# Mutating a minibinder against an anti-anti-sigma factor

The target is an anti-anti-sigma factor from a Rhodospirillaceae bacterium.

Target sequence: MEYNTSKIADGLEVDLIGRLTFDEHTVCRQLIRELTEDDSNNKIINLSNLEFIDSAGLGLLLRIQDACSKAGQTLSLRVLSDGQVQKMLQVARFDQLVPYV

Starting binder: DDEEEDIIDRIIRIILRIMYRLVDILDELEEDDDDDDDDDDDDDFYDYIIKIIRSEFKPIDEILYAILEAEEKKKKKKKQ

Backbone model:
Amino acid sequence: MEYNTSKIADGLEVDLIGRLTFDEHTVCRQLIRELTEDDSNNKIINLSNLEFIDSAGLGLLLRIQDACSKAGQTLSLRVLSDGQVQKMLQVARFDQLVPYV
Amino acid sequence: DDEEEDIIDRIIRIILRIMYRLVDILDELEEDDDDDDDDDDDDDFYDYIIKIIRSEFKPIDEILYAILEAEEKKKKKKKQ
Repeated sequence: MEYNTSKIADGLEVDLIGRLTFDEHTVCRQLIRELTEDDSNNKIINLSNLEFIDSAGLGLLLRIQDACSKAGQTLSLRVLSDGQVQKMLQVARFDQLVPYV
Repeated sequence: DDEEEDIIDRIIRIILRIMYRLVDILDELEEDDDDDDDDDDDDDFYDYIIKIIRSEFKPIDEILYAILEAEEKKKKKKKQ
């Protein structure tokens, strides 16, 4: 998995590219550090370029949200209206857990 | 129908709690490793525990896919 970071108005947006699965837990620690060390309040994870997510990946997203919340930051997700990633988030009721943009 | 959806929602919340706990354990193991001295025995045990945690997500995936498939079939029947 690769990710790109972009500054936005009062925030930071991170584009995830490829697959978010168990092996991404090491990259996830680096991503959390980068998000929480940035002082901006608004954090967005863009999932529109992500091709695949599984249960481990969903768990990692929850970890990212918890870390941002503990840092006083608001995490939101950018999610496509269809596809494998949208379906996995829907089955897990993720829209009830993390705000969508 | 409402009772079935409540049961499915309860199952999903339990699964999410398990997924989060597995990731939380993984995070705790890696944080402790950073503080400890390097040791070959510790590396082997660490790798073994990581493999166990990884394997626990596979049955969770199967459950989520089964729920997704069941919900999609129910959707199609209501539209017909």

Every structure and binding effect here, however plausible, is computed rather than measured.

## Isoleucine 8 to leucine, leucine 26 to glutamine, tyrosine 65 to arginine, isoleucine 67 to valine

This variant is predicted to lose much of the starting design's affinity. No reliable pose emerges. Originally, the binder's first helix sets Leu26 against target Phe22 and His25, while its second sets Tyr65 against target Met88 and Ile67 against target Val91; Ile8 only grazes target Arg93. Polar or smaller replacements may weaken this hydrophobic packing, though no one mutation can be blamed.

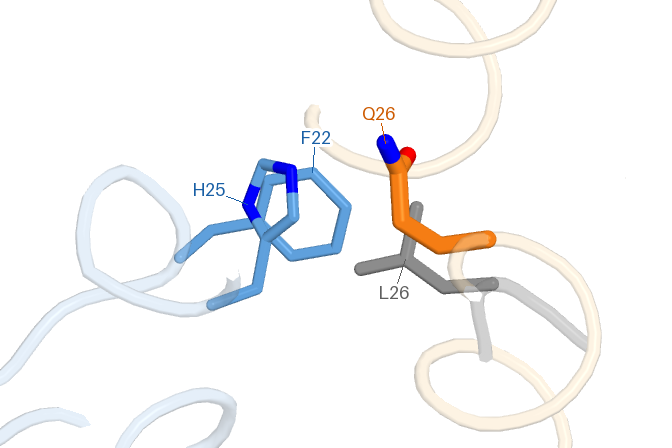
Leucine 26 to glutamine beside target Phe22 and His25, with the old side chain gray, the new one orange and target residues blue. Only one of the repeated predictions is pictured each time, with dashes for its possible hydrogen bonds; the text follows the consensus of the predictions, so the two can differ.

## Isoleucine 12 to valine, tyrosine 20 to arginine, leucine 68 to glutamine

Bearing these substitutions, the binder is predicted to bind more strongly, and it becomes the incumbent. Val12 keeps target Ala92 but leaves Arg93. Arg20 still lies against target Leu62, without tyrosine's hydrogen bond to Asp66, and Gln68 keeps target Val91 but leaves Lys87. Contacts are only lost, so they do not explain the gain.

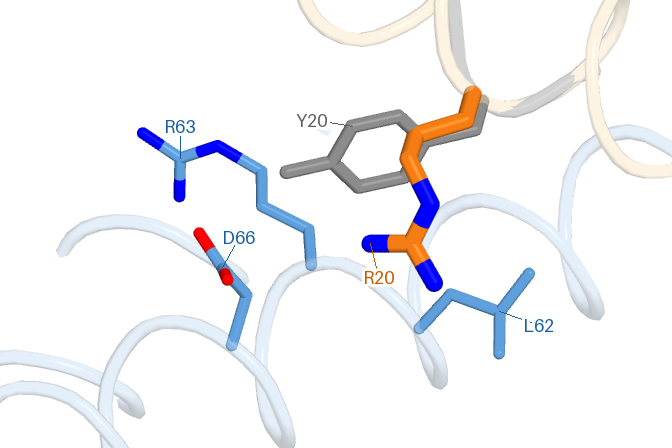
Tyrosine 20 to arginine, with target Leu62, Arg63 and Asp66.

## Aspartate 9 to glutamate, leucine 16 to isoleucine, aspartate 27 to lysine

Against the incumbent, this variant is predicted to bind tighter, and all three mutations carry forward. The longer Glu9 keeps the salt bridge to target Arg93 and adds packing against it, which may help. Ile16 preserves the contact with target Leu97. Lys27 gives up a salt bridge to target Arg63 and sits near the like-charged Lys70, an apparent cost, but binder Glu30 now pairs with that arginine.

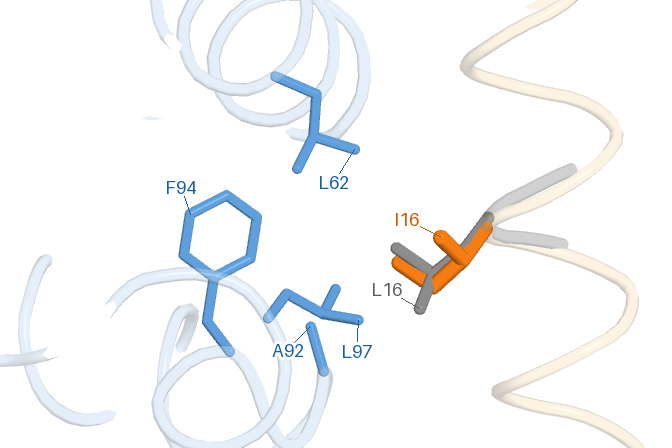
Leucine 16 to isoleucine, with target Leu62, Ala92, Phe94 and Leu97.

## Valine 23 to asparagine, glutamate 30 to leucine, isoleucine 67 to methionine

Predicted binding deteriorates sharply after these mutations, and the model cannot place the binder with confidence. In the incumbent, Val23 fits against target Gly59 and Arg63, and Ile67 against target Val91. Asparagine brings a polar amide to a close-packed spot, and leucine cannot replace Glu30's salt bridge; either could contribute.

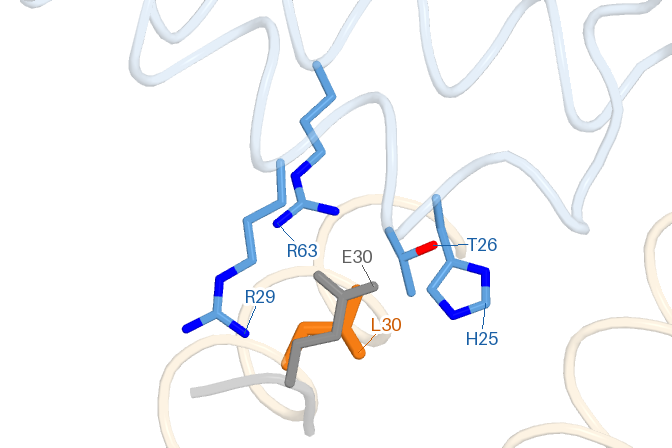
Glutamate 30 to leucine, with target His25, Thr26, Arg29 and Arg63.

## Aspartate 34 to asparagine, isoleucine 50 to serine, arginine 54 to valine, leucine 64 to phenylalanine

These mutations are likely to be strongly detrimental to binding. Asn34 loses the salt bridge to target Arg29, and Val54 the one to target Asp23. Ser50 and the unchanged Ile53 both let go of target Phe22. Phe64 keeps leucine's contacts with target Ser55, Met88 and Val91 and adds Ala92, but this apparently cannot offset the losses.

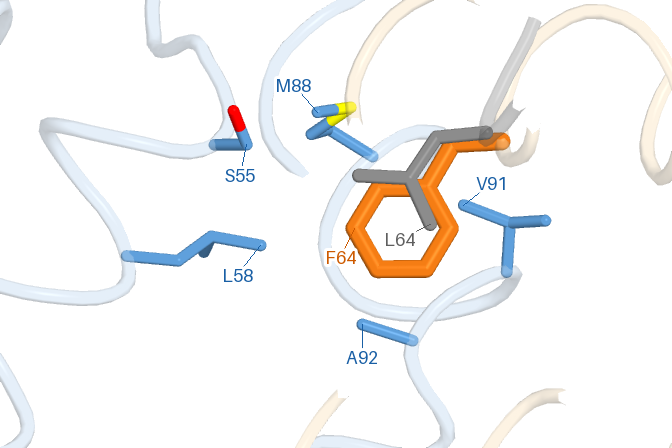
Leucine 64 to phenylalanine, with target Ser55, Leu58, Met88, Val91 and Ala92.

## Glutamate 9 to leucine, leucine 26 to alanine, glutamate 30 to tyrosine, phenylalanine 57 to methionine

The computed effect on binding is very unfavorable, with no dependable pose. The incumbent's Phe57 rests on target Phe22, Ser55 and Ala56, so replacing it while shortening Leu26 probably thins the cover around that target ring. The acids paired with target Arg93 and Arg63 also disappear.

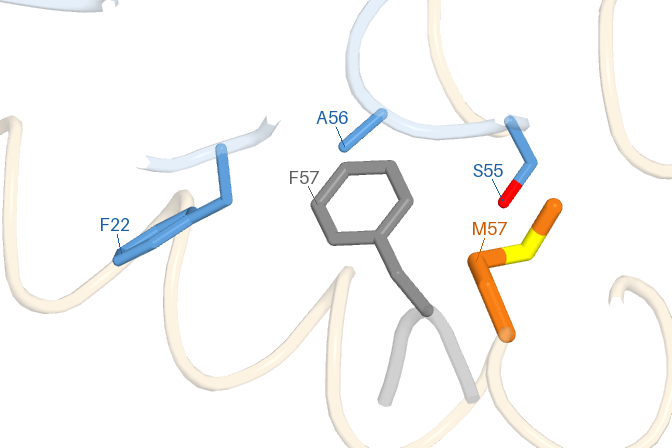
Phenylalanine 57 to methionine, with target Phe22, Ser55 and Ala56.

## Glutamate 5 to aspartate, lysine 27 to arginine, arginine 54 to methionine

This variant is expected to lose considerable affinity. Arg27 gains a salt bridge to target Asp66 but stops packing on Arg63, and the shorter Asp5 no longer reaches target Arg93. Met54 touches target Phe22 and Ala56 but, like valine earlier, cannot pair with Asp23. Binder Leu26 also leaves target Phe22. A new salt bridge does not guarantee a better design.

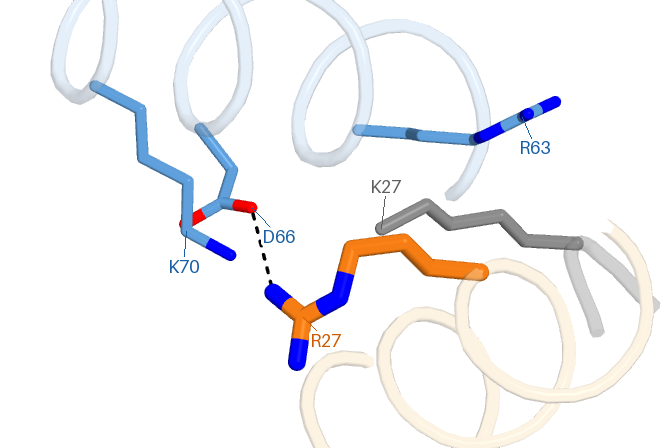
Lysine 27 to arginine, with target Arg63, Asp66 and Lys70.

## Glutamate 9 to phenylalanine, glutamate 30 to leucine, leucine 64 to glutamate

Bearing these substitutions, the binder is predicted to bind far less strongly and has no convincing pose. Hydrophobic groups replace the acids facing target Arg93 and Arg63, while an acid lands against target Met88 and Val91. Burying an unpaired charge is generally costly, so both kinds of mismatch may matter.

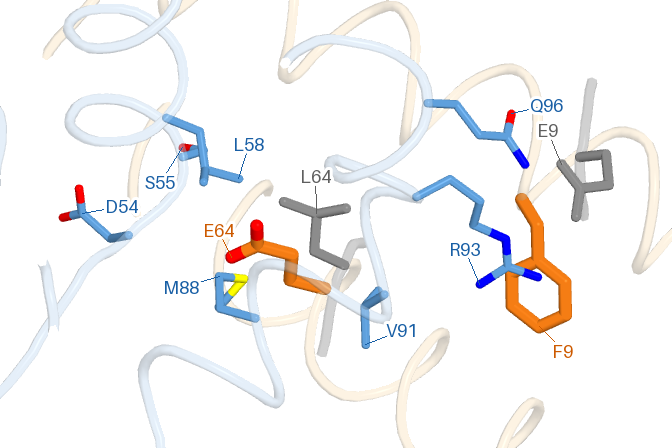
Leucine 64 to glutamate and glutamate 9 to phenylalanine, laid onto the incumbent's pose, with target Met88, Val91 and Arg93.

## Glutamate 5 to lysine, leucine 64 to phenylalanine, lysine 75 to threonine

Variant and incumbent are predicted to bind about equally, so the incumbent stays. Phe64 again adds target Ala92, Lys5 loses the salt bridge to target Arg93, and Thr75 drops a faint contact with target Gln90. Unless these effects cancel, Glu5 is dispensable, and the earlier Phe64 variant probably suffered from its other mutations.

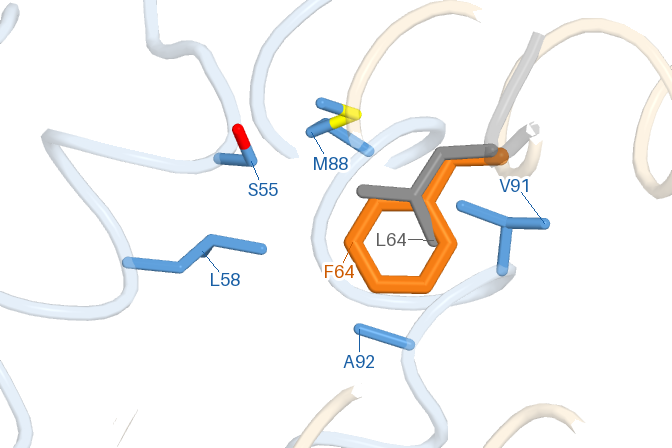
Leucine 64 to phenylalanine, with target Ser55, Leu58, Met88, Val91 and Ala92.

## Leucine 26 to arginine, phenylalanine 57 to tyrosine, aspartate 61 to glutamate

Modelled binding deteriorates severely after these mutations, leaving the pose uncertain. The incumbent's Asp61 hydrogen-bonds to target Ser55, including its backbone, despite lying near the target's Asp54. A longer acid may spoil that geometry. Arg26 and Tyr57 also bring polar groups toward target Phe22.

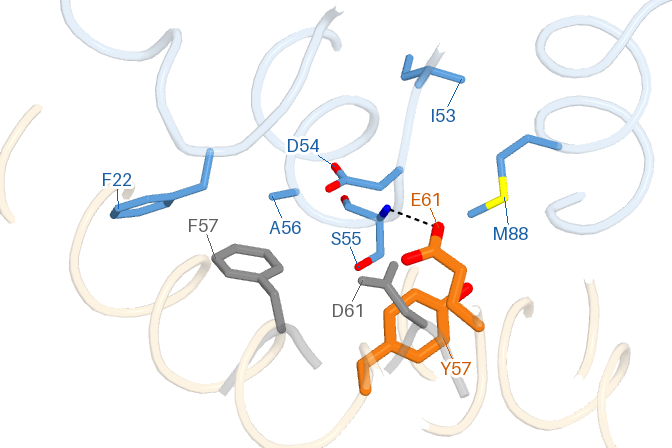
Aspartate 61 to glutamate and phenylalanine 57 to tyrosine, with target Phe22, Asp54, Ser55 and Ala56.

## Isoleucine 8 to valine, valine 12 to alanine, leucine 64 to arginine, glutamate 71 to aspartate

This set is likely to be highly detrimental to binding, and it yields no trustworthy pose. Arginine, like glutamate before it, puts a charge into the nonpolar site around target Met88 and Val91. The shorter Ala12 and Asp71 may also fall short of target Ala92 and Arg93, respectively, while position 8 had little contact to lose.

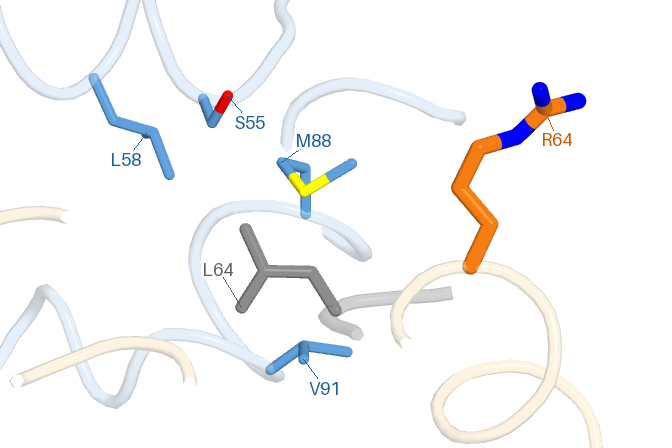
Leucine 64 to arginine, laid onto the incumbent's pose, with target Ser55, Leu58, Met88 and Val91.

## Methionine 19 to isoleucine, lysine 27 to isoleucine, glutamine 68 to tyrosine

The predicted effect on binding is neutral, and the incumbent stands. Ile19 keeps target Ser55 but loses Leu58, Ile27 spreads across target Phe22, His25 and Arg63, and Tyr68 adds target Lys87. Binder Arg20 pairs with target Asp66, and binder Asp24 takes over target Arg63 from Glu30. Binder Leu26 and Ile50 lose packing, so gains and losses may balance.

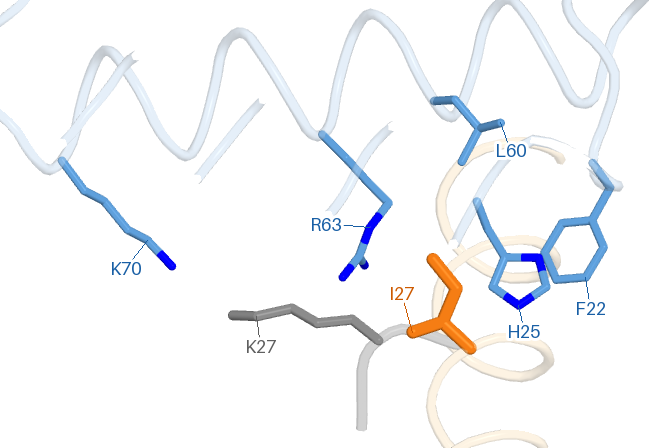
Lysine 27 to isoleucine, with target Phe22, His25, Leu60, Arg63 and Lys70.

## Glutamate 9 to serine, glutamate 30 to tyrosine, lysine 75 to asparagine

This variant is predicted to lose a great deal of affinity. Tyr30 hydrogen-bonds to target His25 and rests against Arg29, but forfeits the salt bridge to Arg63. Ser9 only brushes target Arg93, and Asn75 makes no lasting contact. The new packing seems a poor substitute for the lost charge pairs.

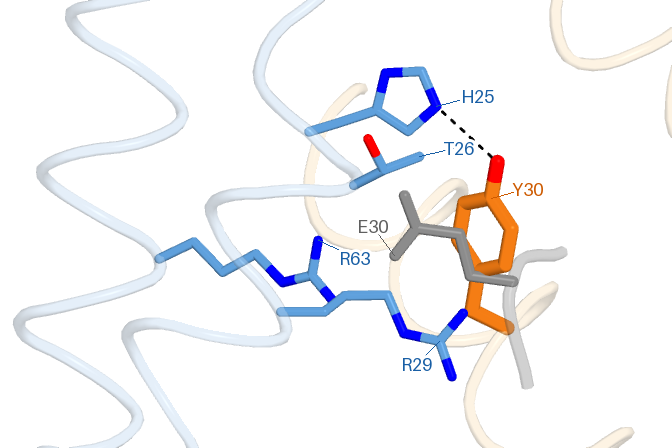
Glutamate 30 to tyrosine, with target His25, Thr26, Arg29 and Arg63.

## Glutamate 9 to aspartate, valine 23 to alanine, glutamate 30 to methionine

Bearing these substitutions, the binder is expected to bind less strongly. Asp9 retains the salt bridge to target Arg93 without the packing, and Ala23 still meets target Gly59 and Arg63. Met30 trades its salt bridge for packing on target His25 and a backbone hydrogen bond with Arg29. Keeping an acid at position 9 may explain why this loss is milder than the previous one.

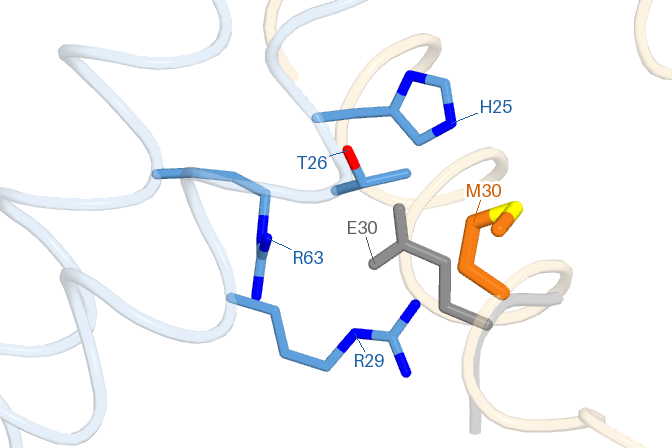
Glutamate 30 to methionine, with target His25, Thr26, Arg29 and Arg63.

## Phenylalanine 57 to asparagine, leucine 64 to tyrosine, tyrosine 65 to valine, lysine 75 to asparagine

Against the incumbent, this variant is predicted to bind far more weakly, without a credible pose. Asn57 removes the ring that covers target Phe22 and Ala56. Tyr64 adds a hydroxyl to a ring tolerated near target Met88, and burying it could be costly. The other mutations cannot be excluded.

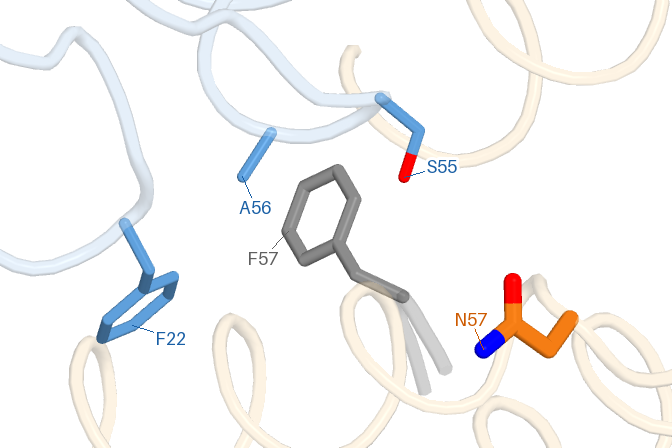
Phenylalanine 57 to asparagine, laid onto the incumbent's pose, with target Phe22, Ser55 and Ala56.

## Glutamate 5 to tyrosine, lysine 27 to glutamate, glutamine 68 to valine

Predicted binding deteriorates greatly after these mutations, and no firm pose is found. Glu27 ought to suit target Arg63 and Lys70, Val68 ought to suit target Val91, and Glu5 seemed dispensable earlier. The incumbent's contacts do not explain this result.

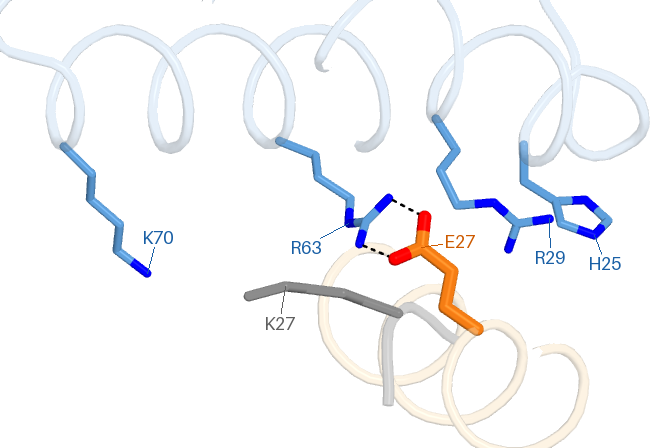
Lysine 27 to glutamate, with target His25, Arg29, Arg63 and Lys70.

## Aspartate 6 to lysine, methionine 19 to isoleucine, isoleucine 50 to leucine, proline 59 to alanine

These mutations are likely to benefit binding, and the variant becomes the incumbent. Ile19 again keeps target Ser55 and loses Leu58, while Leu50 only skims target Phe22 and His25. Binder Gln68 gains a hydrogen bond to the backbone of target Lys87. Neither Lys6 nor Ala59 steadily touches the target, but removing a proline may stabilize the second helix, an explanation no variant isolates.

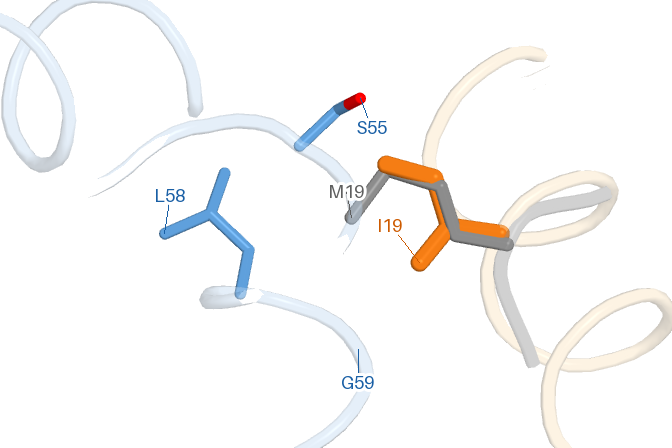
Methionine 19 to isoleucine, with target Ser55, Leu58 and Gly59.

## Valine 23 to isoleucine, aspartate 35 to glutamate, lysine 77 to leucine

The computed effect on binding is neutral, so these mutations are not kept. Ile23 adds target Leu60 to its contacts with Gly59 and Arg63, suggesting room for a slightly larger side chain. Binder positions 35, in the loop, and 77 make no stable target contact before or after.

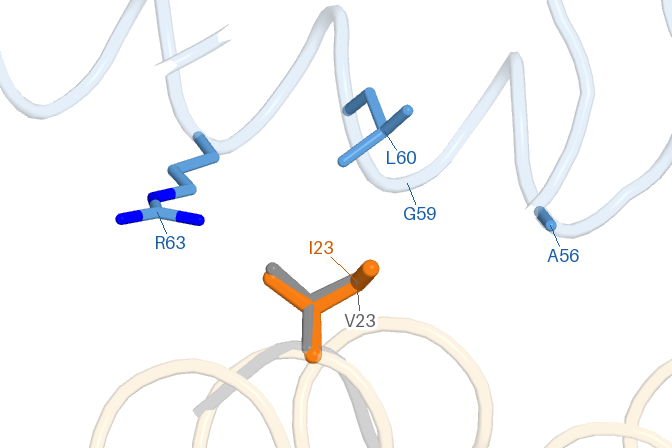
Valine 23 to isoleucine, with target Ala56, Gly59, Leu60 and Arg63.

## The final design and what the target wants

The best design is the variant that introduced Lys6, Ile19, Leu50 and Ala59, on top of Glu9, Val12, Ile16, Arg20, Lys27 and Gln68. It is predicted to bind far better than the start, with a confidently modelled interface.

Final binder: DDEEEKIIERIVRIIIRIIRRLVDILKELEEDDDDDDDDDDDDDFYDYILKIIRSEFKAIDEILYAIQEAEEKKKKKKKQ

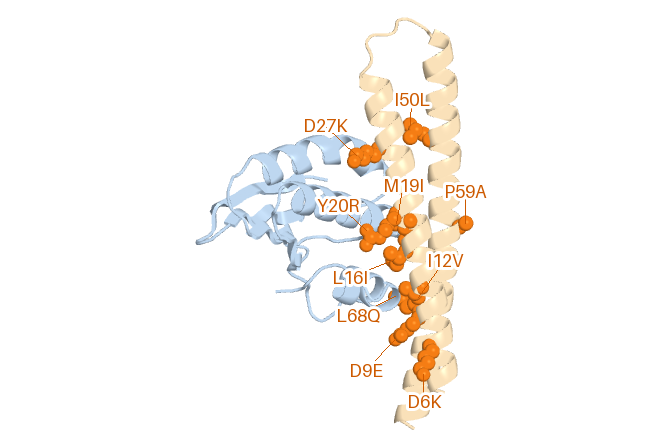
The final complex, with the target pale blue, the binder pale orange and side chains that differ from the start as orange spheres.

Because mutations came in groups, each preference is an inference. The predictions favor a hydrophobic center: binder Leu26, Ile53 and Phe57 around target Phe22, Leu64 and Ile67 at target Val91, and valine or isoleucine at position 23 against target Gly59. Binder Val12 and Ile16 extend this packing to target Ala92 and Leu97.

Around that center, they favor acids at binder positions 30, 34 and 71 for target Arg63, Arg29 and Arg93, along with Arg54 for target Asp23 and Asp61 for target Ser55. Binder Glu9 is less certain, since it was only replaced together with Glu30 and makes no steady contact in the final model.

The predictions disfavor replacing binder Leu26 or Phe57, placing a charge at position 64, and trading Glu30 or Arg54 for uncharged side chains, even when the replacement makes new contacts.